The starting design is an 85-residue minibinder against a thiamin-binding domain-containing protein of the thiamin pyrophosphokinase type, from Candidatus Atribacteria bacterium 4572_76. All structures and binding outcomes here come from computer prediction, not measurement.

Target sequence: MTAFIKEPGLEMGIIEREKIFFRKIGAGLSLIPLDEKVSGVTITGCKYSLEAGSLLRYKTRGISNIIEQEKAVITVENGLLSYVLNNDISSSTIPD

Starting design: EELIIYSPFGVFLRYPKLLAIILAKLLKIKKSNDEEEEMILNERHEGVDYRIKLFKEDGQWYLQIYNENSGEIFEFKVYFKDEDN

Backbone model:
Amino acid sequence: MTAFIKEPGLEMGIIEREKIFFRKIGAGLSLIPLDEKVSGVTITGCKYSLEAGSLLRYKTRGISNIIEQEKAVITVENGLLSYVLNNDISSSTIPD
Amino acid sequence: EELIIYSPFGVFLRYPKLLAIILAKLLKIKKSNDEEEEMILNERHEGVDYRIKLFKEDGQWYLQIYNENSGEIFEFKVYFKDEDN
Repeated sequence: MTAFIKEPGLEMGIIEREKIFFRKIGAGLSLIPLDEKVSGVTITGCKYSLEAGSLLRYKTRGISNIIEQEKAVITVENGLLSYVLNNDISSSTIPD
Repeated sequence: EELIIYSPFGVFLRYPKLLAIILAKLLKIKKSNDEEEEMILNERHEGVDYRIKLFKEDGQWYLQIYNENSGEIFEFKVYFKDEDN
């Protein structure tokens, strides 16, 4: 069982082991650790990848990412992780 | 003073960590007590007291978060998904 909140352009949910995103190219993806240390975190299909890394709850910044492939996968071996998916057009800040 | 209700979108932008903590706690309670259609809990976050109510109405789960310091109320639709069946 998992739980999530969904609004137009925004979704927040919980990742216990695996979350797969389909057809979300361009969406912002932020990860928020819910335990002091979340380990075995693997991120694929996003601008910034991770292989079996660790995330700490009270670090200065959470991981901000962007989905770049049709299938993006987040897996977790130990600990509880949350995500915020933002695909609102207003999130498109242009660097240039 | 009058009660102020903000849109869920604004809460996503300002309080993502608070929402994540609440959602995780509610999921844990829901797994332990799947028969309840109403849950109330209190959460203190960054010096602010919140009263949180999860309830089911007409087949839809709702989450209300009441900020006891400001009188603000946030309400969300919540979805639960089973991995099996």

The binder lays its first helix across the target's sheet, with Leu19, Leu23 and Leu27 covering a largely hydrophobic patch around target Ala3, Ile5, Met12 and Ile14. The binder's Phe9 and Phe12 reach target Leu10, and its Lys31 forms a salt bridge with target Glu16. Its fifth strand pairs with the target's first, through backbone hydrogen bonds from Tyr79 and Lys81 to target Phe4 and Thr2.

Each variant is made from, and compared with, the best design so far: the incumbent. Residues belong to the binder unless marked as the target's.

## Positions 19 and 78

What does p.Leu19Phe + p.Val78Ile do? Leu19 rests on target Met12, while Val78 grazes target Phe4 and Ile5. The modelled interface deteriorates sharply, and no reliable pose emerges. Both replacements are larger, so crowding is a plausible cause, though neither is tested alone.

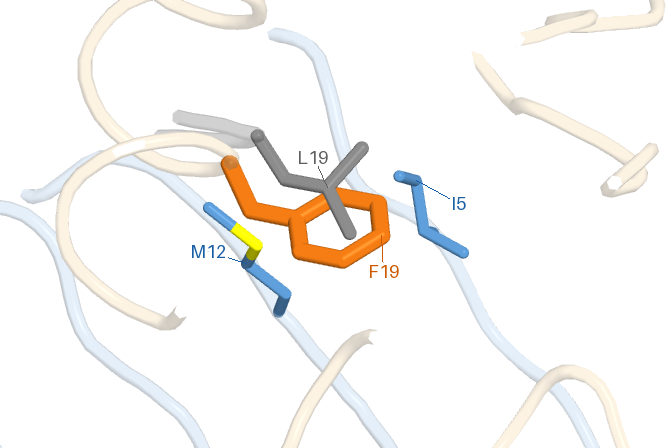
p.Leu19Phe beside target Ile5 and Met12, with the old side chain gray, the new one orange and target residues blue. Only one of the repeated predictions is pictured each time, with dashes for its possible hydrogen bonds; the text goes by what most predictions agree on, which may be fewer bonds.

## The helix and the fifth strand

How does p.Lys17Pro + p.Leu27Val + p.Phe76Tyr + p.Val78Met fare? Leu27 covers target Met1, Thr2, Ala3 and Ile14, and Phe76 meets target Ile5. Lys17 only brushes target Ile32 and Arg57, as Val78 does target Phe4 and Ile5. This variant underperforms in silico, and its placement is uncertain. Valine's shorter reach may cost packing, but any of the four mutations could contribute.

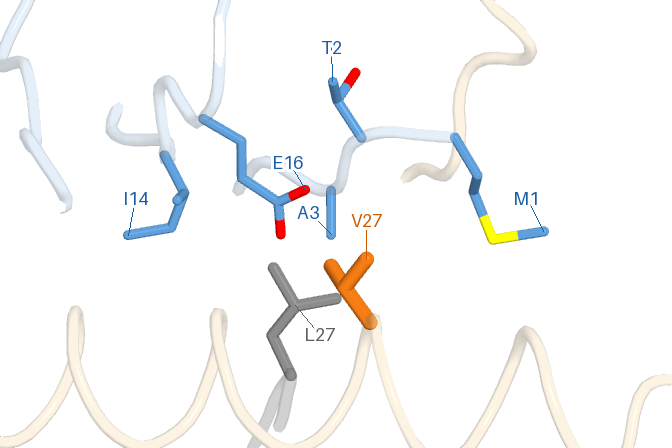
p.Leu27Val with target Met1, Thr2, Ala3, Ile14 and Glu16.

## Positions 9 and 23

What follows from p.Phe9Ile + p.Leu23Phe? Phe9 leans on target Leu10, and Leu23 sits centrally among target Ala3, Ile5, Met12, Gly13 and Ile14. The variant is expected to be a much weaker binder, with no dependable pose. A rigid ring may fit poorly in the space leucine occupies.

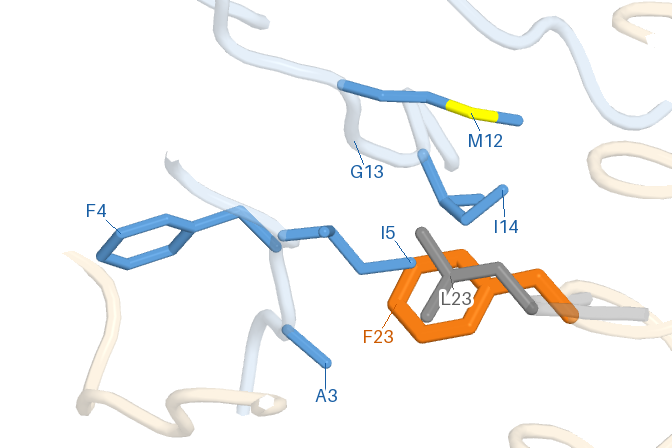
p.Leu23Phe amid target Ala3, Phe4, Ile5, Met12, Gly13 and Ile14.

## Two smaller side chains

What about p.Leu23Val + p.Leu63Ala? Leu23 fills the central patch, whereas Leu63 hardly reaches target Ile5. The modelled interaction gets far weaker, and the binder finds no convincing position. Valine may leave the patch underfilled, and alanine could loosen the binder's own packing.

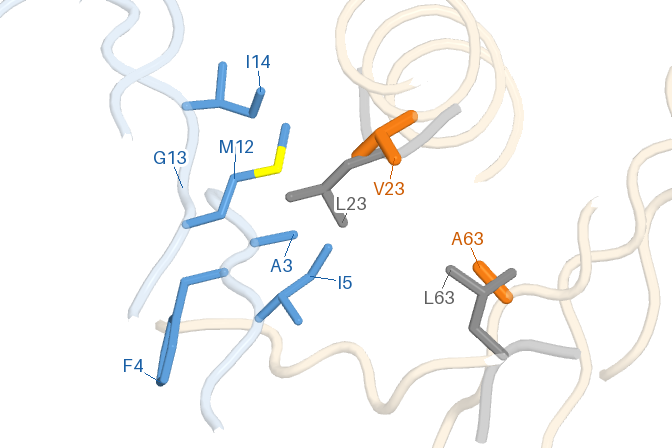
p.Leu23Val + p.Leu63Ala near target Ala3, Ile5, Met12 and Ile14.

## Loop, helix and tail

What happens with p.Phe9Trp + p.Leu19Arg + p.Asp82Ile + p.Glu83Gln? Phe9 contacts target Leu10 and Leu19 target Met12, while the two acids skim target Met1. The combination is expected to hurt badly, and it yields no trustworthy pose. One suspect is Arg19, which would bring a bulky, charged group onto a hydrophobic surface.

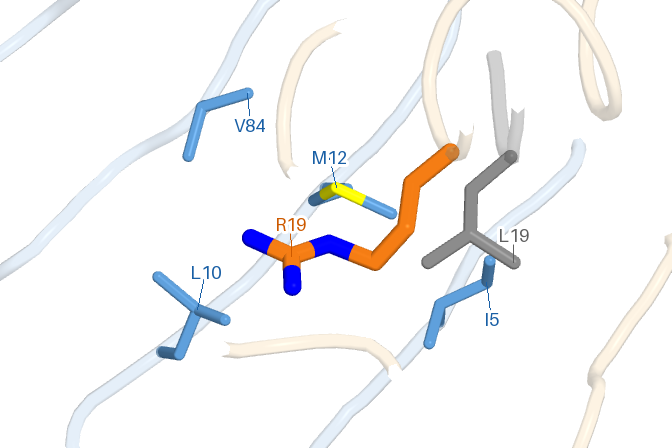
p.Leu19Arg with target Ile5, Leu10, Met12 and Val84.

## Positions 4 and 17

What comes of p.Ile4Val + p.Lys17His? Ile4 has no lasting target contact, and Lys17 lies at the fringe of target Ile32 and Arg57. The modelled interface improves greatly, and this variant becomes the incumbent.

Val4 now rests against target Lys6, and His17 against target Ile32. The pose also shifts. Glu1 packs on target Met1 and makes a backbone hydrogen bond with target Thr2, while Glu2 meets target Phe4. Phe76 leaves target Ile5, and Tyr79 loses both its packing and its hydrogen bond with target Phe4. The binder's first strand appears to take over pairing from its fifth, which may explain the gain better than either side chain does.

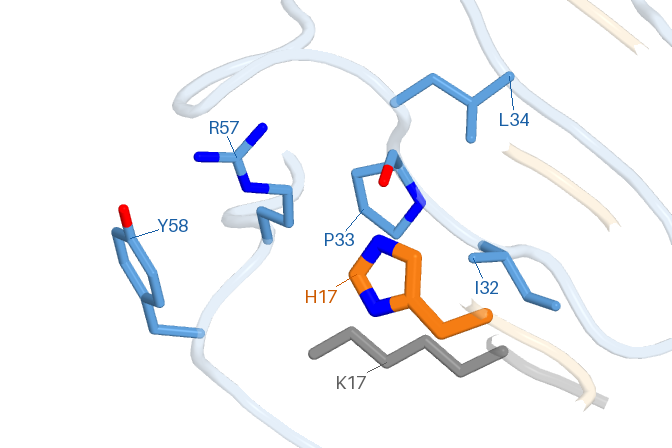
p.Lys17His beside target Ile32, Pro33, Leu34, Arg57 and Tyr58.

## Aromatics and charges

How does p.Tyr6Phe + p.Pro8Tyr + p.Lys30Arg + p.Lys31Glu compare? Tyr6 lies against target Lys6, Pro8 grazes target Glu7, Lys30 contacts target Met1, and Lys31 pairs with target Glu16. The variant underperforms heavily in silico, without a credible pose. Glu31 would replace an attraction to target Glu16 with repulsion, a likely contributor among the four changes.

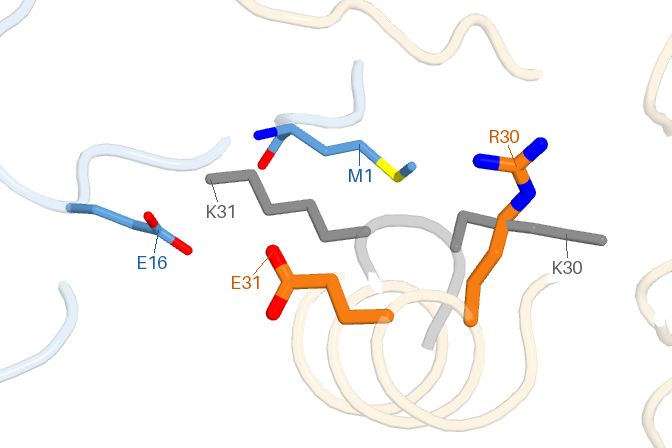
p.Lys31Glu + p.Lys30Arg near target Met1 and Glu16.

## Positions 2 and 13

What is the effect of p.Glu2Arg + p.Leu13Ser? Glu2 packs against target Phe4, and Leu13 against target Leu10. The variant is expected to be a stronger binder, and both mutations carry forward. Yet Arg2 only skims target Thr2 and Phe4, Ser13 has no persistent contact, and Glu1 stops packing on target Met1. The contacts do not explain this gain.

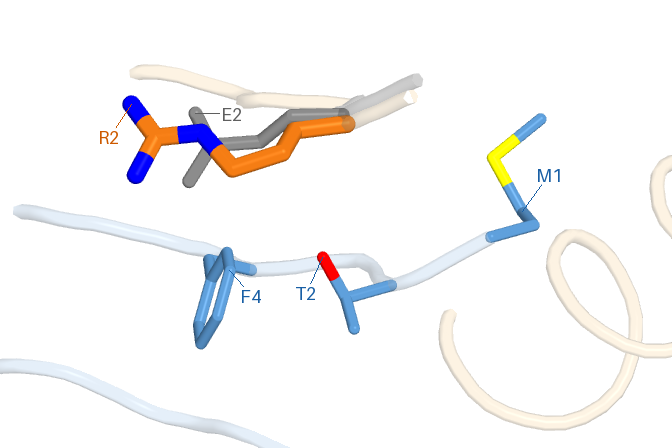
p.Glu2Arg with target Met1, Thr2 and Phe4.

## Two charged replacements

Where does p.Arg2Glu + p.Leu23Lys lead? Arg2 lightly touches target Thr2 and Phe4, while Leu23 spans target Ala3, Phe4, Ile5, Met12, Gly13 and Ile14. The modelled interaction gets much weaker, and no pose is reliable. An earlier incumbent docked with Glu2, so suspicion falls mainly on burying lysine's charge in the hydrophobic patch.

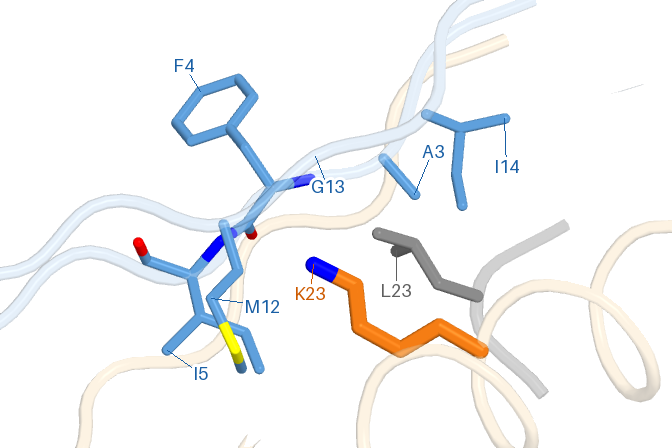
p.Leu23Lys among target Ala3, Phe4, Ile5, Met12, Gly13 and Ile14.

## Positions 27 and 83

How does p.Leu27Val + p.Glu83Ala turn out? Leu27 covers target Met1, Thr2, Ala3 and Ile14, and Glu83 just reaches target Thr2. The modelled interface deteriorates. Val27 makes only glancing contact with target Met1, Ala3, Ile14 and Glu16, Ala83 makes no steady contact, and Lys31 comes off target Met1. Valine probably lacks the length to fill this end of the patch.

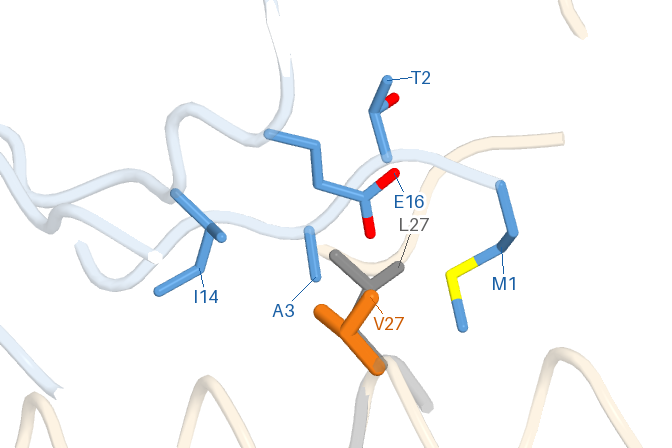
p.Leu27Val against target Met1, Thr2, Ala3, Ile14 and Glu16.

## Around the rim

What does p.Glu1Gly + p.Phe9Lys + p.Ile21Pro + p.Lys31Arg bring? Glu1 bonds to target Thr2 through its backbone, Phe9 brushes target Glu7, and Ile21 brushes target Leu34. Lys31 contacts target Met1 and forms its salt bridge with target Glu16. This variant outperforms the incumbent in silico and replaces it.

Gly1 keeps the backbone bond, Lys9 stays marginal, and Pro21 settles against target Leu34. Arg31 retains lysine's contacts and adds a hydrogen bond to the backbone of target Met1, as its branched, donor-rich tip allows. The backbone of Phe12 also gains a bond to target Glu7. Any of these additions may account for the result.

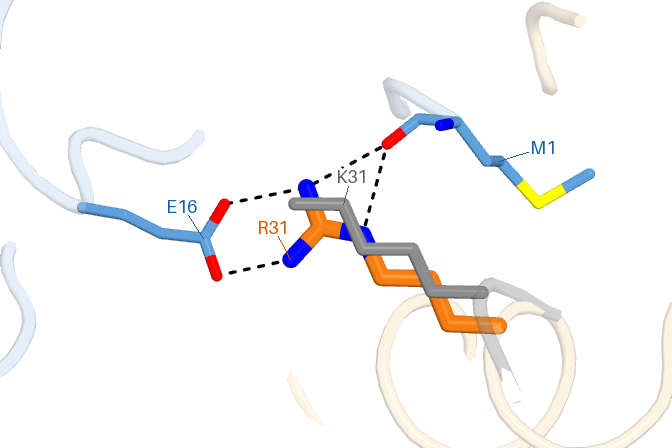
p.Lys31Arg with target Met1 and Glu16.

## Positions 7 and 85

What do we get from p.Ser7Ala + p.Asn85Gln? Ser7 shares a backbone hydrogen bond with target Lys6, and Asn85 has no regular contact. The pair is expected to hurt considerably. Ala7 keeps the bond, Gln85 stays uninvolved, Val11 gains a backbone bond to target Glu7, and Ala20 leaves target Ile32. These modest changes hardly explain so large a loss, although serine's hydroxyl may help shape the loop.

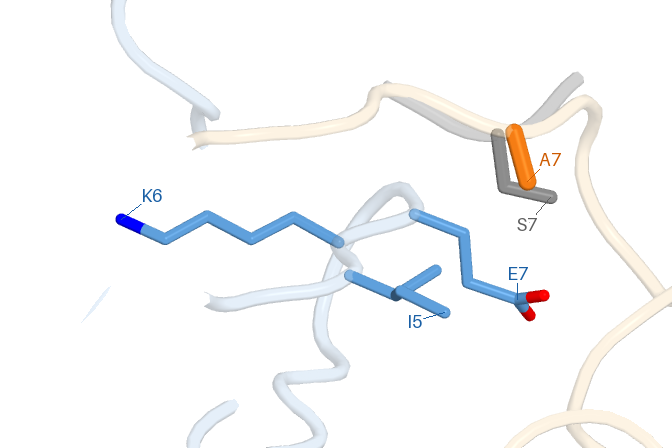
p.Ser7Ala alongside target Ile5, Lys6 and Glu7.

## Positions 12 and 31

How does the complex respond to p.Phe12Tyr + p.Arg31Met? Phe12 nestles among target Ile5, Lys6, Glu7, Leu10, Glu11, Met12 and Val84, while Arg31 engages target Met1 and Glu16. A far weaker binder is expected, and its pose is unresolved. Tyrosine would push a hydroxyl into a snug pocket, and methionine cannot make arginine's salt bridge. Either could be costly.

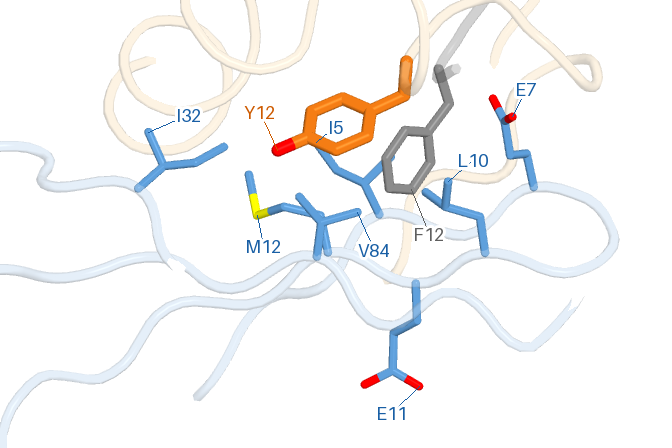
p.Phe12Tyr surrounded by target Ile5, Glu7, Leu10, Glu11, Met12, Ile32 and Val84.

## Two aromatic positions

What becomes of the interface with p.Tyr6Glu + p.Phe12His? Tyr6 lies on target Lys6, and Phe12 fills its pocket. The modelled interface deteriorates severely. Glu6 scarcely touches target Lys6, and Arg2 ends up near that like charge. His12 keeps target Ile5, Glu7 and Met12, along with the backbone bond, but loses target Lys6, Leu10, Glu11 and Val84. As with tyrosine, a more polar ring seems a poor match here.

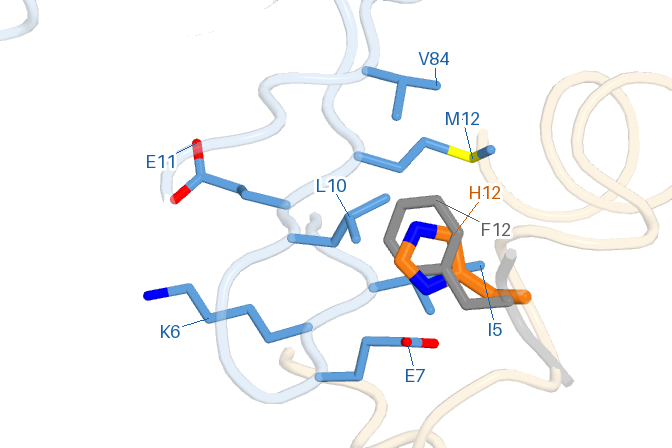
p.Phe12His with target Ile5, Lys6, Glu7, Leu10, Glu11, Met12 and Val84.

## Positions 13 and 23

What results from p.Ser13Glu + p.Leu23Ser? Ser13 grazes target Glu7 and Leu10, and Leu23 occupies the middle of the patch. The variant falls far short in silico, with no firm pose. Serine probably leaves hydrophobic surface uncovered, and Glu13 may repel target Glu7. Larger, smaller and charged residues at 23 have all accompanied large losses, which suggests a close fit for leucine.

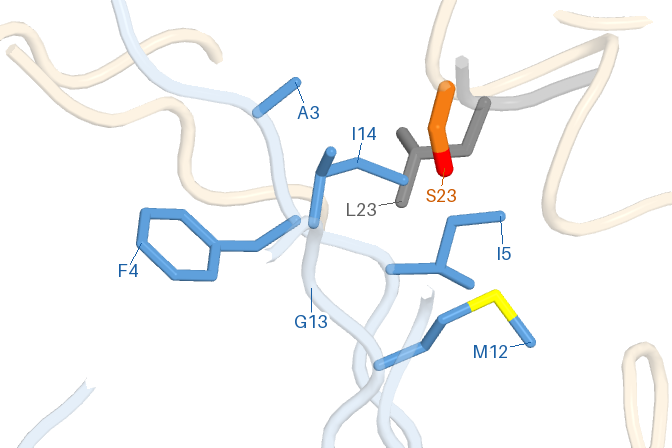
p.Leu23Ser, with the variant laid onto the earlier design's pose, by target Ala3, Ile5, Met12 and Ile14.

## The helix and two loops

How does p.Lys9Arg + p.Pro16Val + p.Leu27Glu + p.Glu46Asp perform? Lys9 brushes target Glu7, and Pro16 brushes target Met12, Ile32 and Val84. Leu27 covers its end of the patch, while Glu46 forms a salt bridge with target Arg61. The modelled interaction gets weaker.

Arg9 stays marginal, Val16 packs on target Met12, and Leu3 and Phe80 reach target Met1. Glu27 bonds to the backbone of target Ala3 but gives up target Met1, and the shorter Asp46 loses the salt bridge. Pro21 leaves target Leu34, Arg31 loses its bond to target Met1, and Arg2 nears target Lys6. These costs, with an acid on a hydrophobic surface, likely outweigh the new contacts.

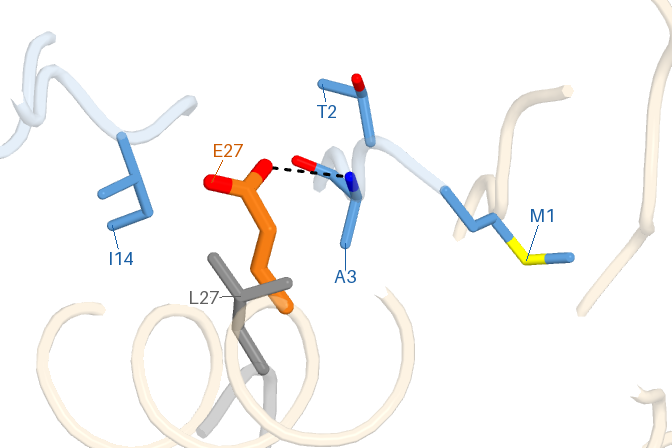
p.Leu27Glu with target Met1, Thr2, Ala3 and Ile14.

## The end of the first strand

What does p.Tyr6Val + p.Ser7Asp change? Both original residues hold target Lys6, one by packing and the other through its backbone. The variant is expected to be a much weaker binder. The pose moves, leaving Val6 skimming target Glu7 and Pro8, and Asp7 backbone-bonded to target Pro8. Gly10 and Phe12 lose their bonds to target Glu7, and Phe12 comes off target Lys6. The strand seems to slip out of register, taking the loop with it.

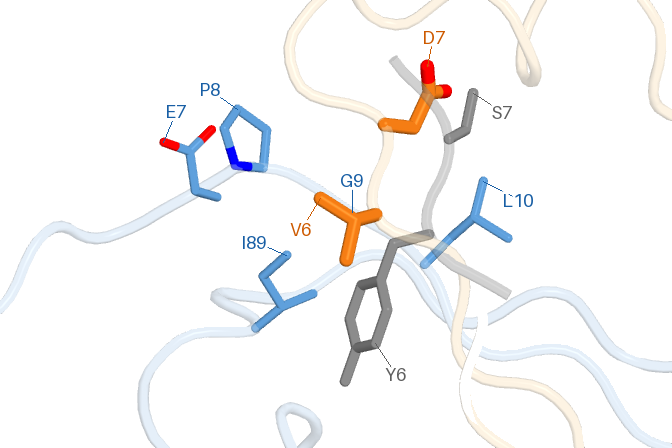
p.Ser7Asp + p.Tyr6Val, with the old binder laid onto the new pose, near target Glu7, Pro8, Gly9, Leu10 and Ile89.

## The start of the helix

What is the outcome of p.Pro16Ala + p.His17Ser? Pro16 lightly touches target Met12, Ile32 and Val84, and His17 rests on target Ile32 and Arg61. The mutations are expected to hurt. Ala16 keeps the same faint contacts, Ser17 holds none steadily, and Arg2 approaches the like-charged target Lys6. Loss of the histidine ring's packing is the likeliest reason.

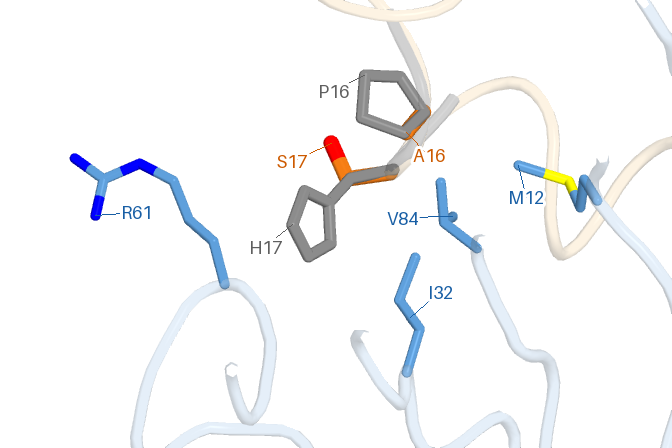
p.Pro16Ala + p.His17Ser with target Met12, Ile32, Arg61 and Val84.

## Positions 10 and 30

What happens under p.Gly10Ala + p.Lys30Gln? The backbone of Gly10 bonds to target Glu7, and Lys30 lies against target Met1. The modelled interface deteriorates greatly. Gln30 keeps its contact, but Ala10 loses the bond and the pose shifts. Pro8 packs on target Glu7, and Lys9 meets target Leu10 and forms a salt bridge with target Asp88. However, Gly1 and Leu3 lose their backbone bonds to target Thr2, and Leu3 leaves target Ala3. The loop may need a backbone shape that glycine adopts more easily than alanine.

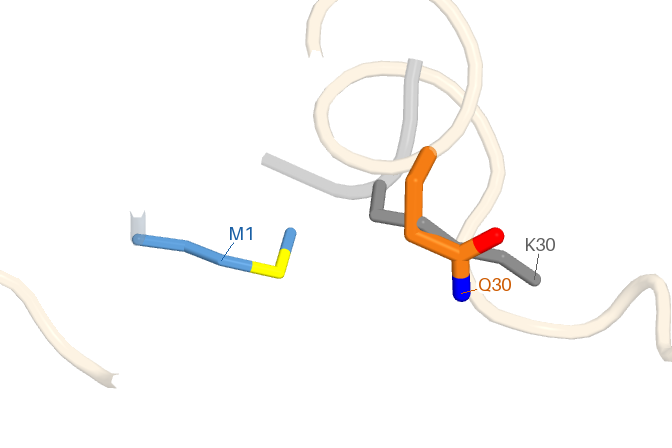
p.Lys30Gln beside target Met1.

## The design and its target

The best design overall carries p.Glu1Gly + p.Glu2Arg + p.Ile4Val + p.Phe9Lys + p.Leu13Ser + p.Lys17His + p.Ile21Pro + p.Lys31Arg. It far outperforms the starting design in silico, and its interface is predicted with confidence.

Final design: GRLVIYSPKGVFSRYPHLLAPILAKLLKIKRSNDEEEEMILNERHEGVDYRIKLFKEDGQWYLQIYNENSGEIFEFKVYFKDEDN

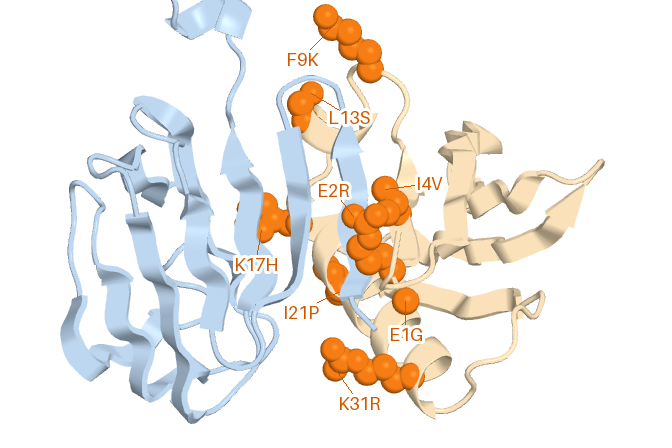
The whole final complex, with the target pale blue, the binder pale orange and side chains that differ from the start as orange spheres.

Because every variant combines mutations, preferences at single positions remain inferences. The predictions favor a binder whose first strand pairs with the target's, using backbone bonds from Gly1, Leu3, Ile5 and Ser7 to target Thr2, Phe4 and Lys6. Val4 and Tyr6 flank target Lys6, and a loop containing Gly10 presents backbone groups to target Glu7.

At the center they favor closely fitted hydrophobic side chains: phenylalanine at 12, and leucines at 19, 23 and 27 over target Ala3, Ile5, Met12 and Ile14. At the rim they favor histidine at 17 against target Ile32 and Arg61, proline at 21 against target Leu34, a positive residue at 31 for target Glu16, and glutamate at 46 to reach target Arg61.

They disfavor charge or altered size among the central leucines, polar rings at 12, loss of the rim salt bridges, and changes at 6, 7 or 10 that risk disturbing the strand pairing.